Q: The feature that catches my eye on this target is an acid: an aspartate on a helix, right beside a phenylalanine, at the edge of a mostly greasy surface. The protein is a DUF982 domain-containing protein from Mesorhizobium, a genus of soil bacteria, and the binder is a three-helix miniprotein of 71 residues.
The target sequence is: MFGQDSSQILYPEDIDRLCAIFDAVCDRYRILPDSEAALDLAADLVRLFQSGMAGETALRIAAEARLTEPYRLAG
The starting binder sequence is: SEEAKEALRERFREILRELSEEAGGEAEEIADIFVETFEEAAKEAESDRNLYYAFVILVAAFREIVERLLQ

A model of the two together, with the target as the first chain:
């Protein structure tokens, strides 16, 4: 039923939420914000959000799961 | 702090310009929106660290958009 994407624009409040999650995860896992791991985290958060995962708790948990498991396709 | 903010603004514009060249004119319109969003974030940022977080998130978001446009 849902529109999935033609209207999934990152509004400022969405960006603020993603930044807060990014900050909390980087702080908790001691990820340097200018590292490749931080870039991967940011990309994961955006991708999950744009795929329809809107809850802050769900996003944080999903992002943390990727950090704690060897999920990387290149690795 | 003022110098750091200006450097991030220039770097942000540069990155978006490079990505827009890959995807064409639709990406340029979206890039303008992202530049405005970053400019507002720079005005409201409580610290240089928070501004850098916005920088990283917005670059990642724009990259995802460009990848979708190129598909």
């Amino acid at each position: 039923m849902f529109g999935q994407d033609s209207s999934q624009i990152l509004y400022p409040e969405d960006i603020d939420r993603l930044c807060a999650i990014f900050d909390a995860v980087c702080d908790r896992y001691r990820i340097l914000p200018d590292s490749e791991a931080a870039l991967d985290l940011a990309a994961d958060l955006v991708r999950l959000f744009q795929s329809g995962m809107a809850g802050e708790t769900a996003l944080r948990i999903a992002a943390e799961a990727r950090l704690t498991e060897p999920y990387r396709l290149a690795g | 702090s003022e110098e750091a903010k200006e450097a991030l603004r220039e770097r942000f514009r540069e990155i978006l310009r490079e990505l827009s060249e890959e995807a064409g004119g639709e990406a340029e319109e979206i890039a303008d929106i992202f530049v405005e969003t970053f400019e507002e974030a720079a005005k409201e940022a409580e610290s240089d660290r928070n501004l850098y977080y916005a920088f990283v998130i917005l670059v990642a978001a724009f990259r995802e958009i460009v990848e979708r446009l190129l598909q």
How does the binder meet that aspartate?

A: It is D23 of the target, and in the starting model two residues on the binder's third helix reach it: R49 through a salt bridge and Y53 through a hydrogen bond. Y53 also lies against the target's F22 and P33, while Y52 covers P33 and D34. Further along the same helix, I57 sits among L18, C19 and A42, L58 meets I15, A60 meets A42, and A61 meets V46. Structures and binding effects alike are computed, the effects coming from a structure prediction model's scoring of the interface; none of this is measured.

Q: The first step is Y53R+A60F. Y53 holds F22, D23 and P33, and A60 touches A42. How does the pair compare with the incumbent, here the starting design?

A: It probably underperforms the incumbent, which stays in place. Neither new side chain is placed with confidence, so the model offers no reliable contacts to explain the result. A phenylalanine is much bulkier than the alanine it replaces beside A42, which may contribute, but the two mutations can't be separated.

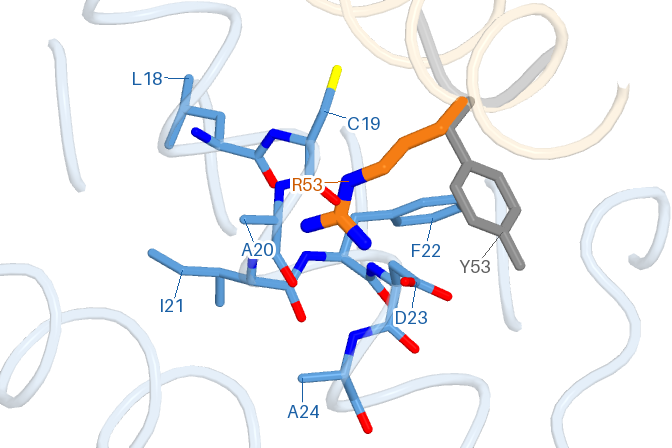
Close-up of Y53R laid onto the earlier design's pose, with the old side chain gray, the new one orange and target residues including F22 and D23 blue. In every panel, a dashed line is a polar contact in that particular model; some don't hold up in repeat predictions, and the text doesn't count them.

Q: Will Y53L+I57T let the binder engage the target more strongly? This gives up the same tyrosine, and also the isoleucine that sits against L18, C19 and A42.

A: No, less strongly, by prediction, so the incumbent is unchanged. Both replacements are modelled too uncertainly to read contacts from. Leucine can't form the tyrosine's side-chain hydrogen bond to D23, and threonine is smaller and more polar than isoleucine; either loss could matter, and the step doesn't say which does.

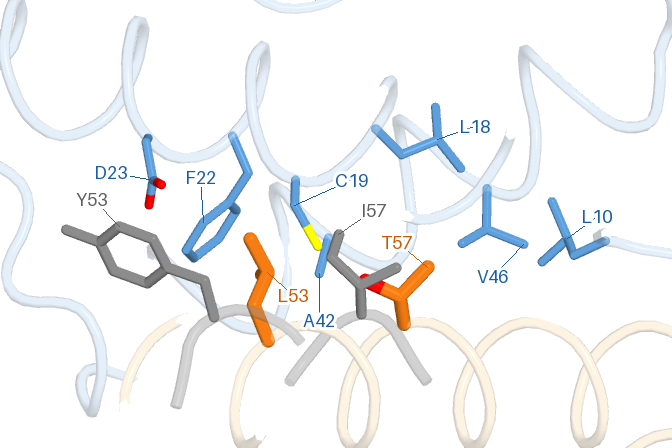
Close-up of Y53L and I57T, with target residues including L18, C19, F22, D23 and A42.

Q: Now E44R, on the binder's second helix. E44 has no stable contact with the target. Does the mutation damage binding?

A: It doesn't; binding is predicted to improve, and E44R becomes part of the incumbent. R44 now rests on the target's P12 and forms a salt bridge with D16. The likely reason is charge: a positive side chain suits an acidic neighbour better than a negative one does.

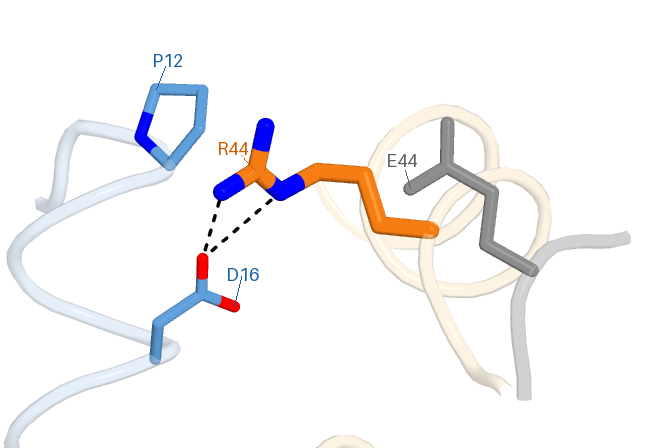
Close-up of E44R beside the target's P12 and D16.

Q: Does E26M+Y53Q make a better or a worse binder? E26 is in a loop, without a settled contact. Y53 still bonds to D23 and touches F22 and P33, and in this incumbent it reaches C19 as well.

A: A worse binder, by prediction, and the incumbent stands. The model is unsure where both new side chains go. Glutamine is polar but lacks the tyrosine's aromatic ring, a plausible cost next to F22 and P33, though the companion mutation at E26 keeps that from being a clean test.

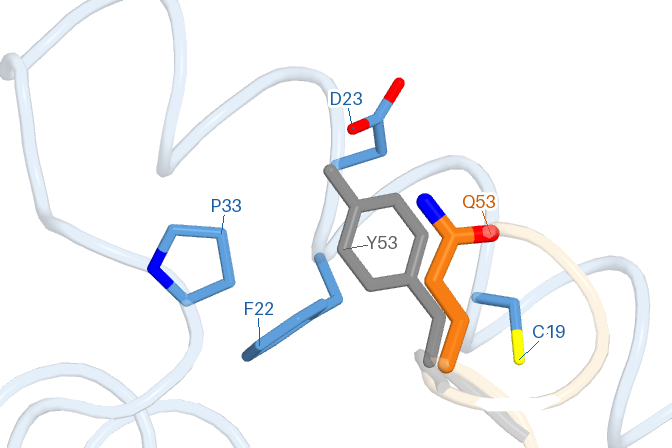
Close-up of Y53Q near the target's C19, F22, D23 and P33.

Q: How does I65T fare against the incumbent? I65 is near the end of helix 3 and only grazes the target's F2 and Q8.

A: It probably outperforms the incumbent, and is carried forward. T65 makes a hydrogen bond to the target's Q50. A small polar side chain presumably suits this glutamine-lined spot better than a greasy one that had little to hold.

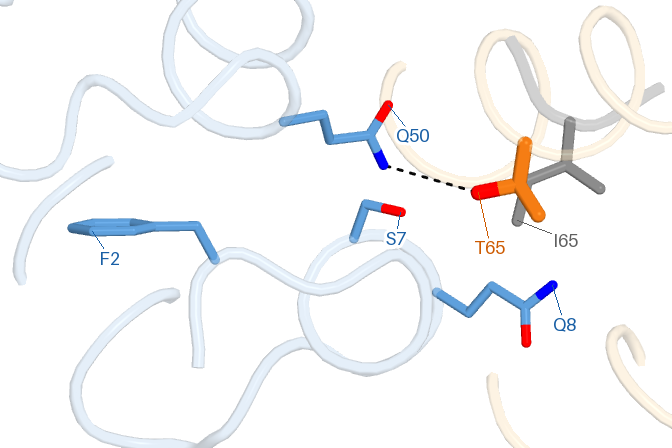
Close-up of I65T, with the target's F2, S7, Q8 and Q50.

Q: Will Y53N, this time alone, let the binder engage the target more strongly? The tyrosine's contacts are C19, F22, D23 and P33, with the hydrogen bond to D23.

A: No, about as strongly, according to the prediction, so the incumbent keeps its tyrosine. N53 still touches F22 and still hydrogen-bonds to D23, but no longer reaches C19 or P33. Keeping the polar link to D23 may offset the smaller contact area.

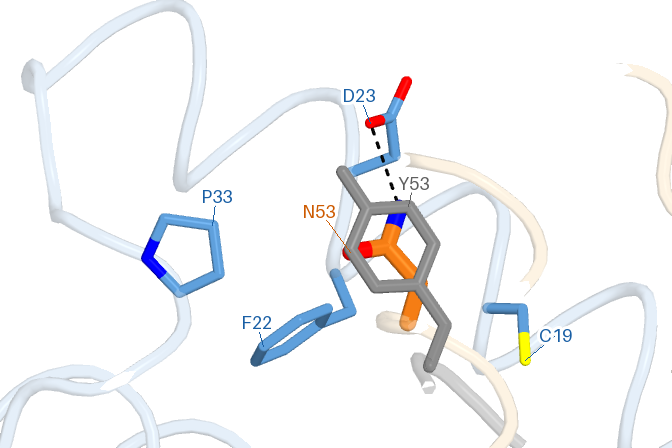
Close-up of Y53N, with the target's C19, F22, D23 and P33.

Q: Lysine should attract an aspartate. Does Y53K, replacing that same tyrosine, damage binding?

A: It does; binding is predicted to suffer badly, and the mutation is dropped. Yet K53 forms the expected salt bridge with D23 and still lies against C19 and F22, losing only P33 from the tyrosine's neighbours. Those contacts don't explain so large a drop. What they do show is that a modelled salt bridge is no guarantee of a better prediction.

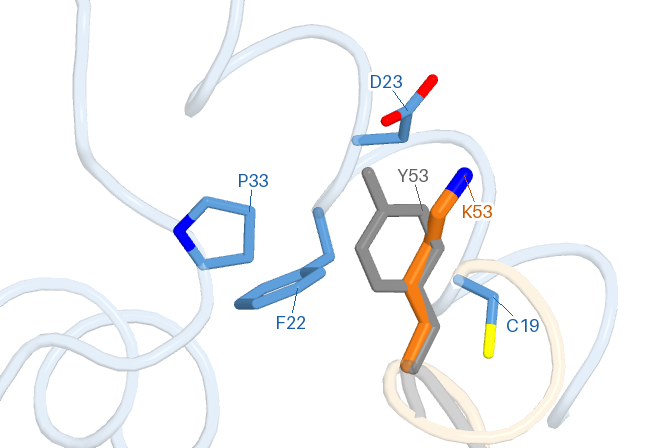
Close-up of Y53K, with the target's C19, F22, D23 and P33.

Q: Back to helix 2. Does R44V give a better or a worse binder? It removes the arginine that is salt-bridged to D16.

A: A worse binder, by prediction; R44 stays. V44 makes no lasting contact with the target. Valine has no charge to offer D16, so the lost salt bridge is the likely reason.

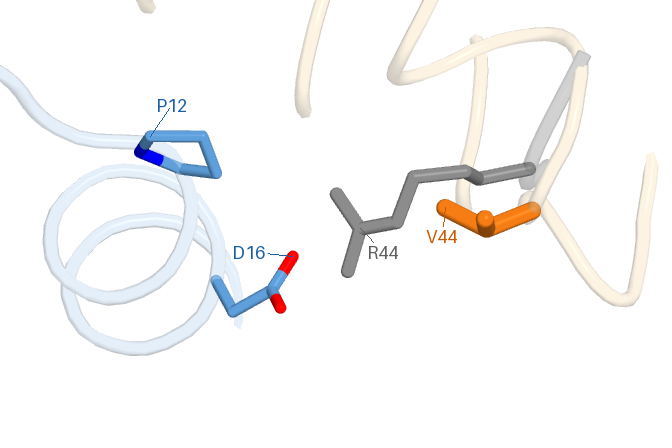
Close-up of R44V near the target's P12 and D16.

Q: How does A61V+E64D compare with the incumbent? A61 touches V46, while E64 lies along V46 and R47 and forms a salt bridge with R47.

A: It probably underperforms the incumbent by a wide margin, and neither mutation is kept. Both new side chains are poorly defined in the model. Valine adds bulk where alanine fitted, and aspartate keeps the charge on a shorter side chain; either might disturb the fit, but only the combination is tested.

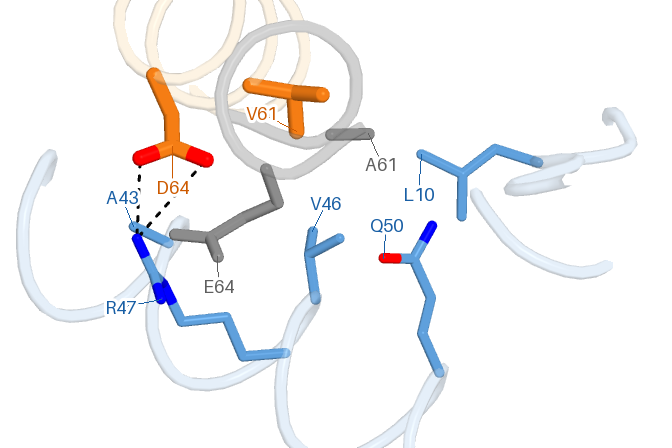
Close-up of A61V and E64D, with target residues including V46, R47 and Q50.

Q: Will R68Y let the binder engage the target more strongly? R68, near the end of helix 3, just brushes Q8 and Q50 at this stage.

A: No, about as strongly, the prediction says, so R68 remains. Y68 turns to the target's F2 instead, and R44 picks up contact with P12. An aromatic contact with F2 may make up for what little the arginine was doing here.

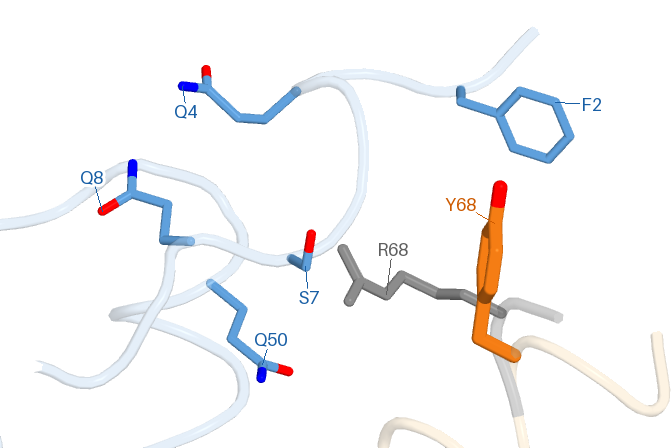
Close-up of R68Y, with the target's F2, Q4, S7, Q8 and Q50.

Q: Does F34D+R49A damage binding? F34 on helix 2 only skims Q8. R49 began with a salt bridge to D23, but in the incumbent it has just a marginal contact there.

A: It does; binding is predicted to suffer heavily, and the incumbent is unchanged. Neither replacement has a dependable position. The pair swaps an aromatic for an acid and removes a positive charge near D23, both plausible costs, but the old contacts were too slight to account for the size of the loss.

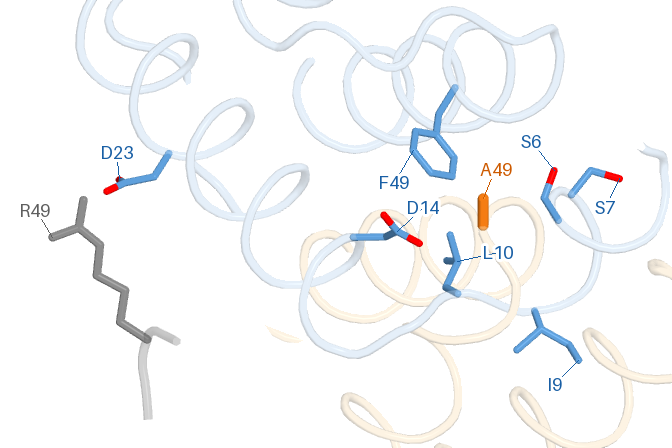
Close-up of R49A laid onto the earlier design's pose, with target residues including D23, I9 and L10.

Q: Does I57Y, on its own, turn this into a better or a worse binder? I57 sits against L18, C19 and A42.

A: A much worse binder, by prediction, so the isoleucine stays. The model can't settle Y57 into a trustworthy position. Tyrosine is larger than isoleucine and carries a polar group, so it probably fits poorly among these nonpolar neighbours.

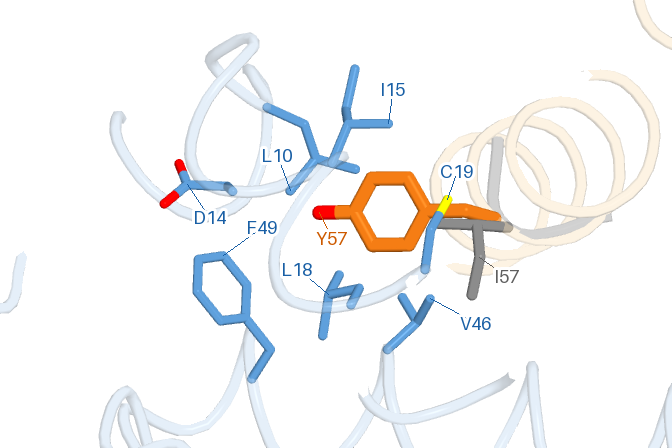
Close-up of I57Y laid onto the earlier design's pose, with target residues including I15, L18, C19 and V46.

Q: How does F34Y+A54H compare with the incumbent? F34 has only its slight contact with Q8, and A54 on helix 3 has a similarly slight one with C19.

A: It probably outperforms the incumbent by a large margin, and both mutations are carried forward. Y34 settles against I9 and L10, and its side chain hydrogen-bonds to the backbone of L10. H54 hydrogen-bonds to D16 and lies against C19. Elsewhere, T37 now meets P12, I57 adds I15, and T65 bonds to the backbone of Q8, while Y53 loses C19. The new polar groups probably help by finding partners, but the gain belongs to the pair.

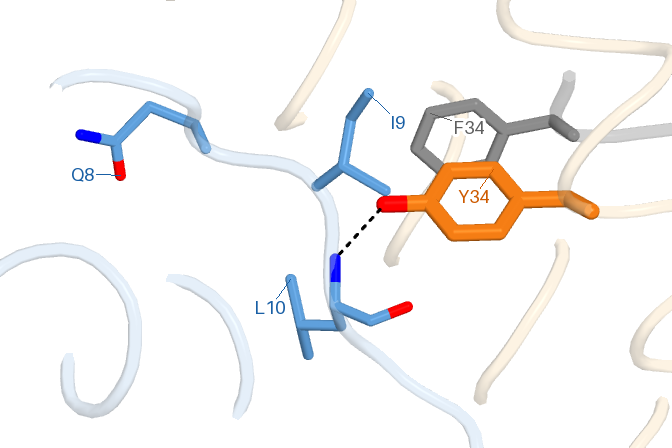
Close-up of F34Y, with the target's Q8, I9 and L10.

Q: Will Y52K let the binder engage the target more strongly? Y52 covers P33 and D34.

A: No, about as strongly, by prediction, and Y52 stays. K52 still rests on P33 and forms a salt bridge with D34, which may compensate for the lost aromatic ring. Away from the mutation, I30 gains contact with I9 and L69 loses Q8.

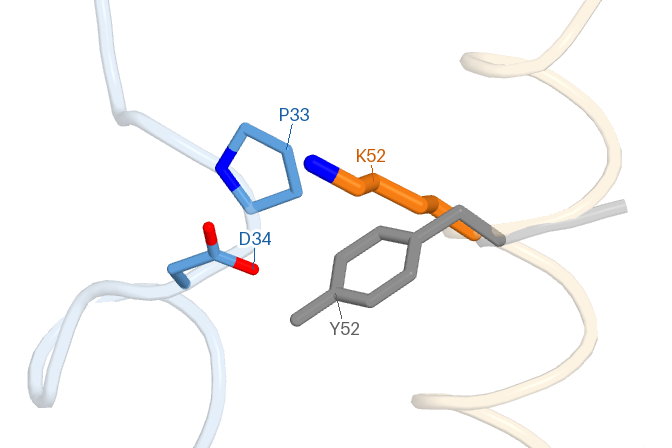
Close-up of Y52K beside the target's P33 and D34.

Q: Does L58E damage binding? L58 is the leucine against I15.

A: It doesn't; binding is predicted to be stable, though the incumbent isn't replaced. E58 still lies against I15, but H54 loses its hydrogen bond to D16. The contacts don't explain why this costs so little.

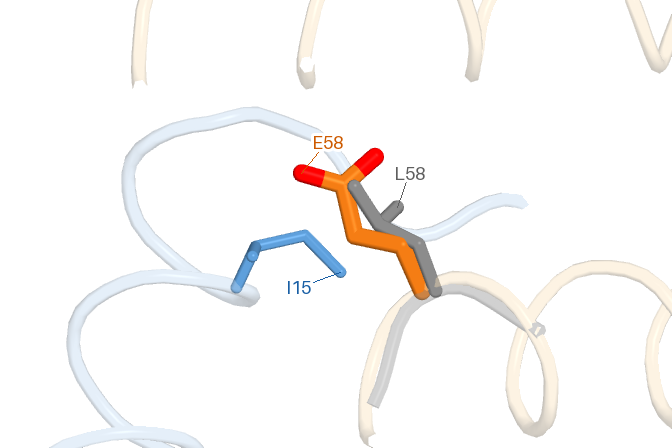
Close-up of L58E beside the target's I15.

Q: Does R68Q make a better or a worse binder? R68 is better anchored in the current incumbent: it covers Q8 and Q50, and its side chain hydrogen-bonds to Q50 and to the backbone of R47.

A: A worse binder, by prediction; the arginine stays. Q68 has only a faint contact with S7. Y34 also loses L10, T37 loses P12 and I57 loses I15, while Y53 regains C19 and A61 gains L10. Glutamine is polar but shorter than arginine, which may be why it can't replace those bonds.

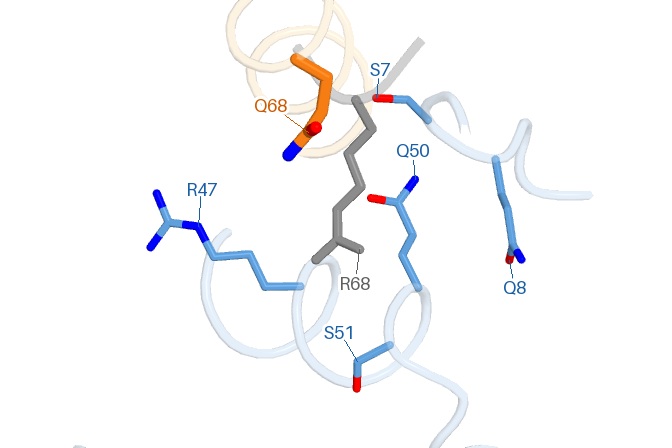
Close-up of R68Q, with the target's S7, Q8, R47, Q50 and S51.

Q: R44V returns, now in the improved incumbent, where R44 again holds D16 by a salt bridge. How does it compare?

A: It probably underperforms the incumbent, as it did in the earlier background, and R44 is kept. V44 again finds no stable partner. T37 loses P12, I57 loses I15, and T65 loses its bond to the backbone of Q8; Y53 regains C19, H54 gains I15 and A61 gains L10. The missing charge opposite D16 remains the simplest explanation.

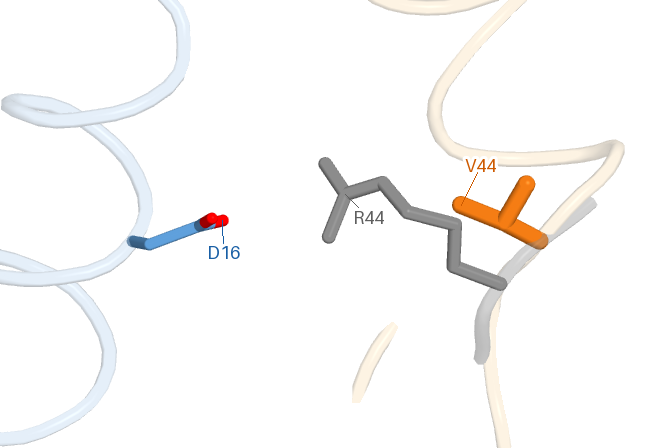
Close-up of R44V near the target's D16, in the later design.

Q: Will L69F let the binder engage the target more strongly? L69, close to the end of helix 3, lies against Q8.

A: No, less strongly, the prediction says, so the leucine stays. F69 has no lasting contact with the target. The larger, rigid ring may simply not fit where leucine did.

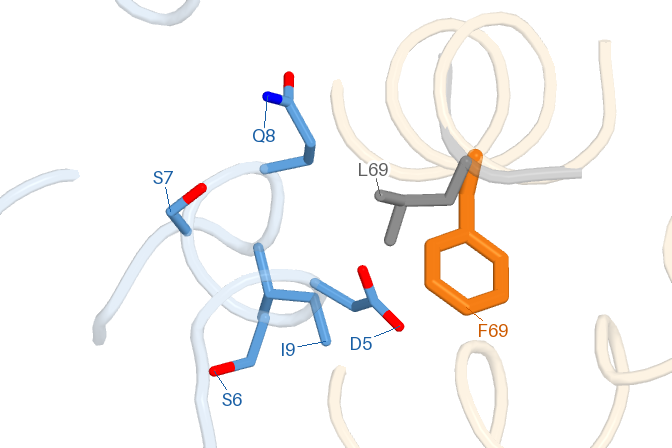
Close-up of L69F, with target residues including S7, Q8 and I9.

Q: Does R68V damage binding? It removes the same arginine that covers Q8 and Q50 and bonds to Q50 and the backbone of R47.

A: It does; binding is predicted to suffer, and the incumbent stands. V68 makes only faint contact with S6 and S7. Y34 loses L10, T37 loses P12, and T65 loses its bond to the backbone of Q8, although I30 gains I9 and Y53 regains C19. Valine's side chain can't form the hydrogen bonds that arginine made, which is the likely cost.

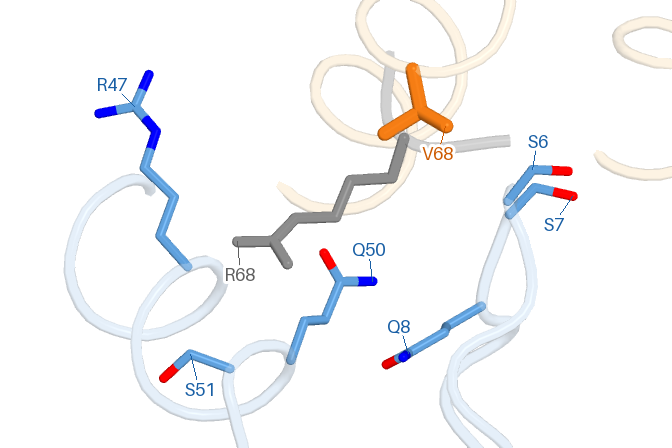
Close-up of R68V, with the target's S6, S7, Q8, R47, Q50 and S51.

Q: So which design is the overall best?

A: The one carrying E44R, I65T, F34Y and A54H, predicted to be far better than the start, with a confidently modelled interface. Whether it really binds is unknown.
The final binder sequence is: SEEAKEALRERFREILRELSEEAGGEAEEIADIYVETFEEAAKRAESDRNLYYHFVILVAAFRETVERLLQ

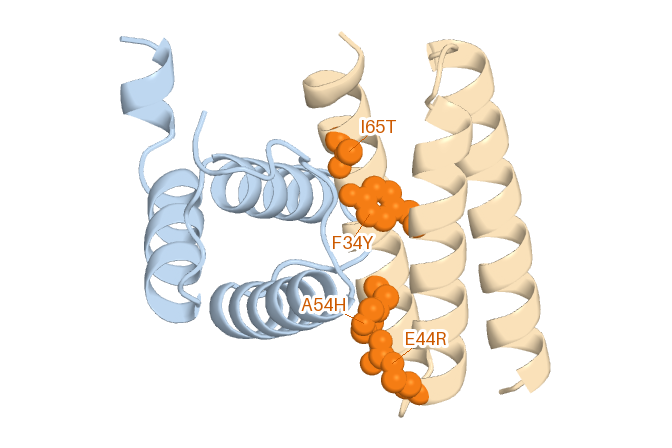
The whole final complex, with the target pale blue, the binder pale orange and the side chains that differ from the start shown as orange spheres.

Q: What, then, does this target want from a binder?

A: The predictions favor a third helix with a nonpolar centre and polar residues matched to the target's rim. At the centre, I57 fills the space among I15, L18, C19, F22 and A42; tyrosine there is strongly disfavored. A60 and A61 sit close to A42 and V46, so small side chains look prudent, though larger ones were tried only alongside other mutations. L58 is more forgiving, since glutamate is predicted to do as well against I15.

Around D23 and F22, tyrosine or asparagine at 53 is favored. Lysine is to be avoided despite its salt bridge; arginine, leucine and glutamine also fared worse, but always with a second mutation. At 52, tyrosine and lysine both suit P33 and D34.

D16 favors a positive partner: arginine at 44 beats glutamate, and valine loses in both backgrounds. Y34, against I9 and L10, and H54, between D16 and C19, are favored as a pair, their separate shares unknown.

Near Q8, R47 and Q50, the predictions favor side chains that can hydrogen-bond: threonine over isoleucine at 65, and arginine over glutamine or valine at 68. Tyrosine matched arginine at 68, but only before Y34 and H54 were in place. Leucine at 69 is preferred to phenylalanine. E64 pairs with R47 and seems worth keeping, though it was never tested alone.

The broader caution is to avoid judging a mutation by one attractive contact. Charge should have a partner and bulk should have room, and even then the whole interface decides the prediction.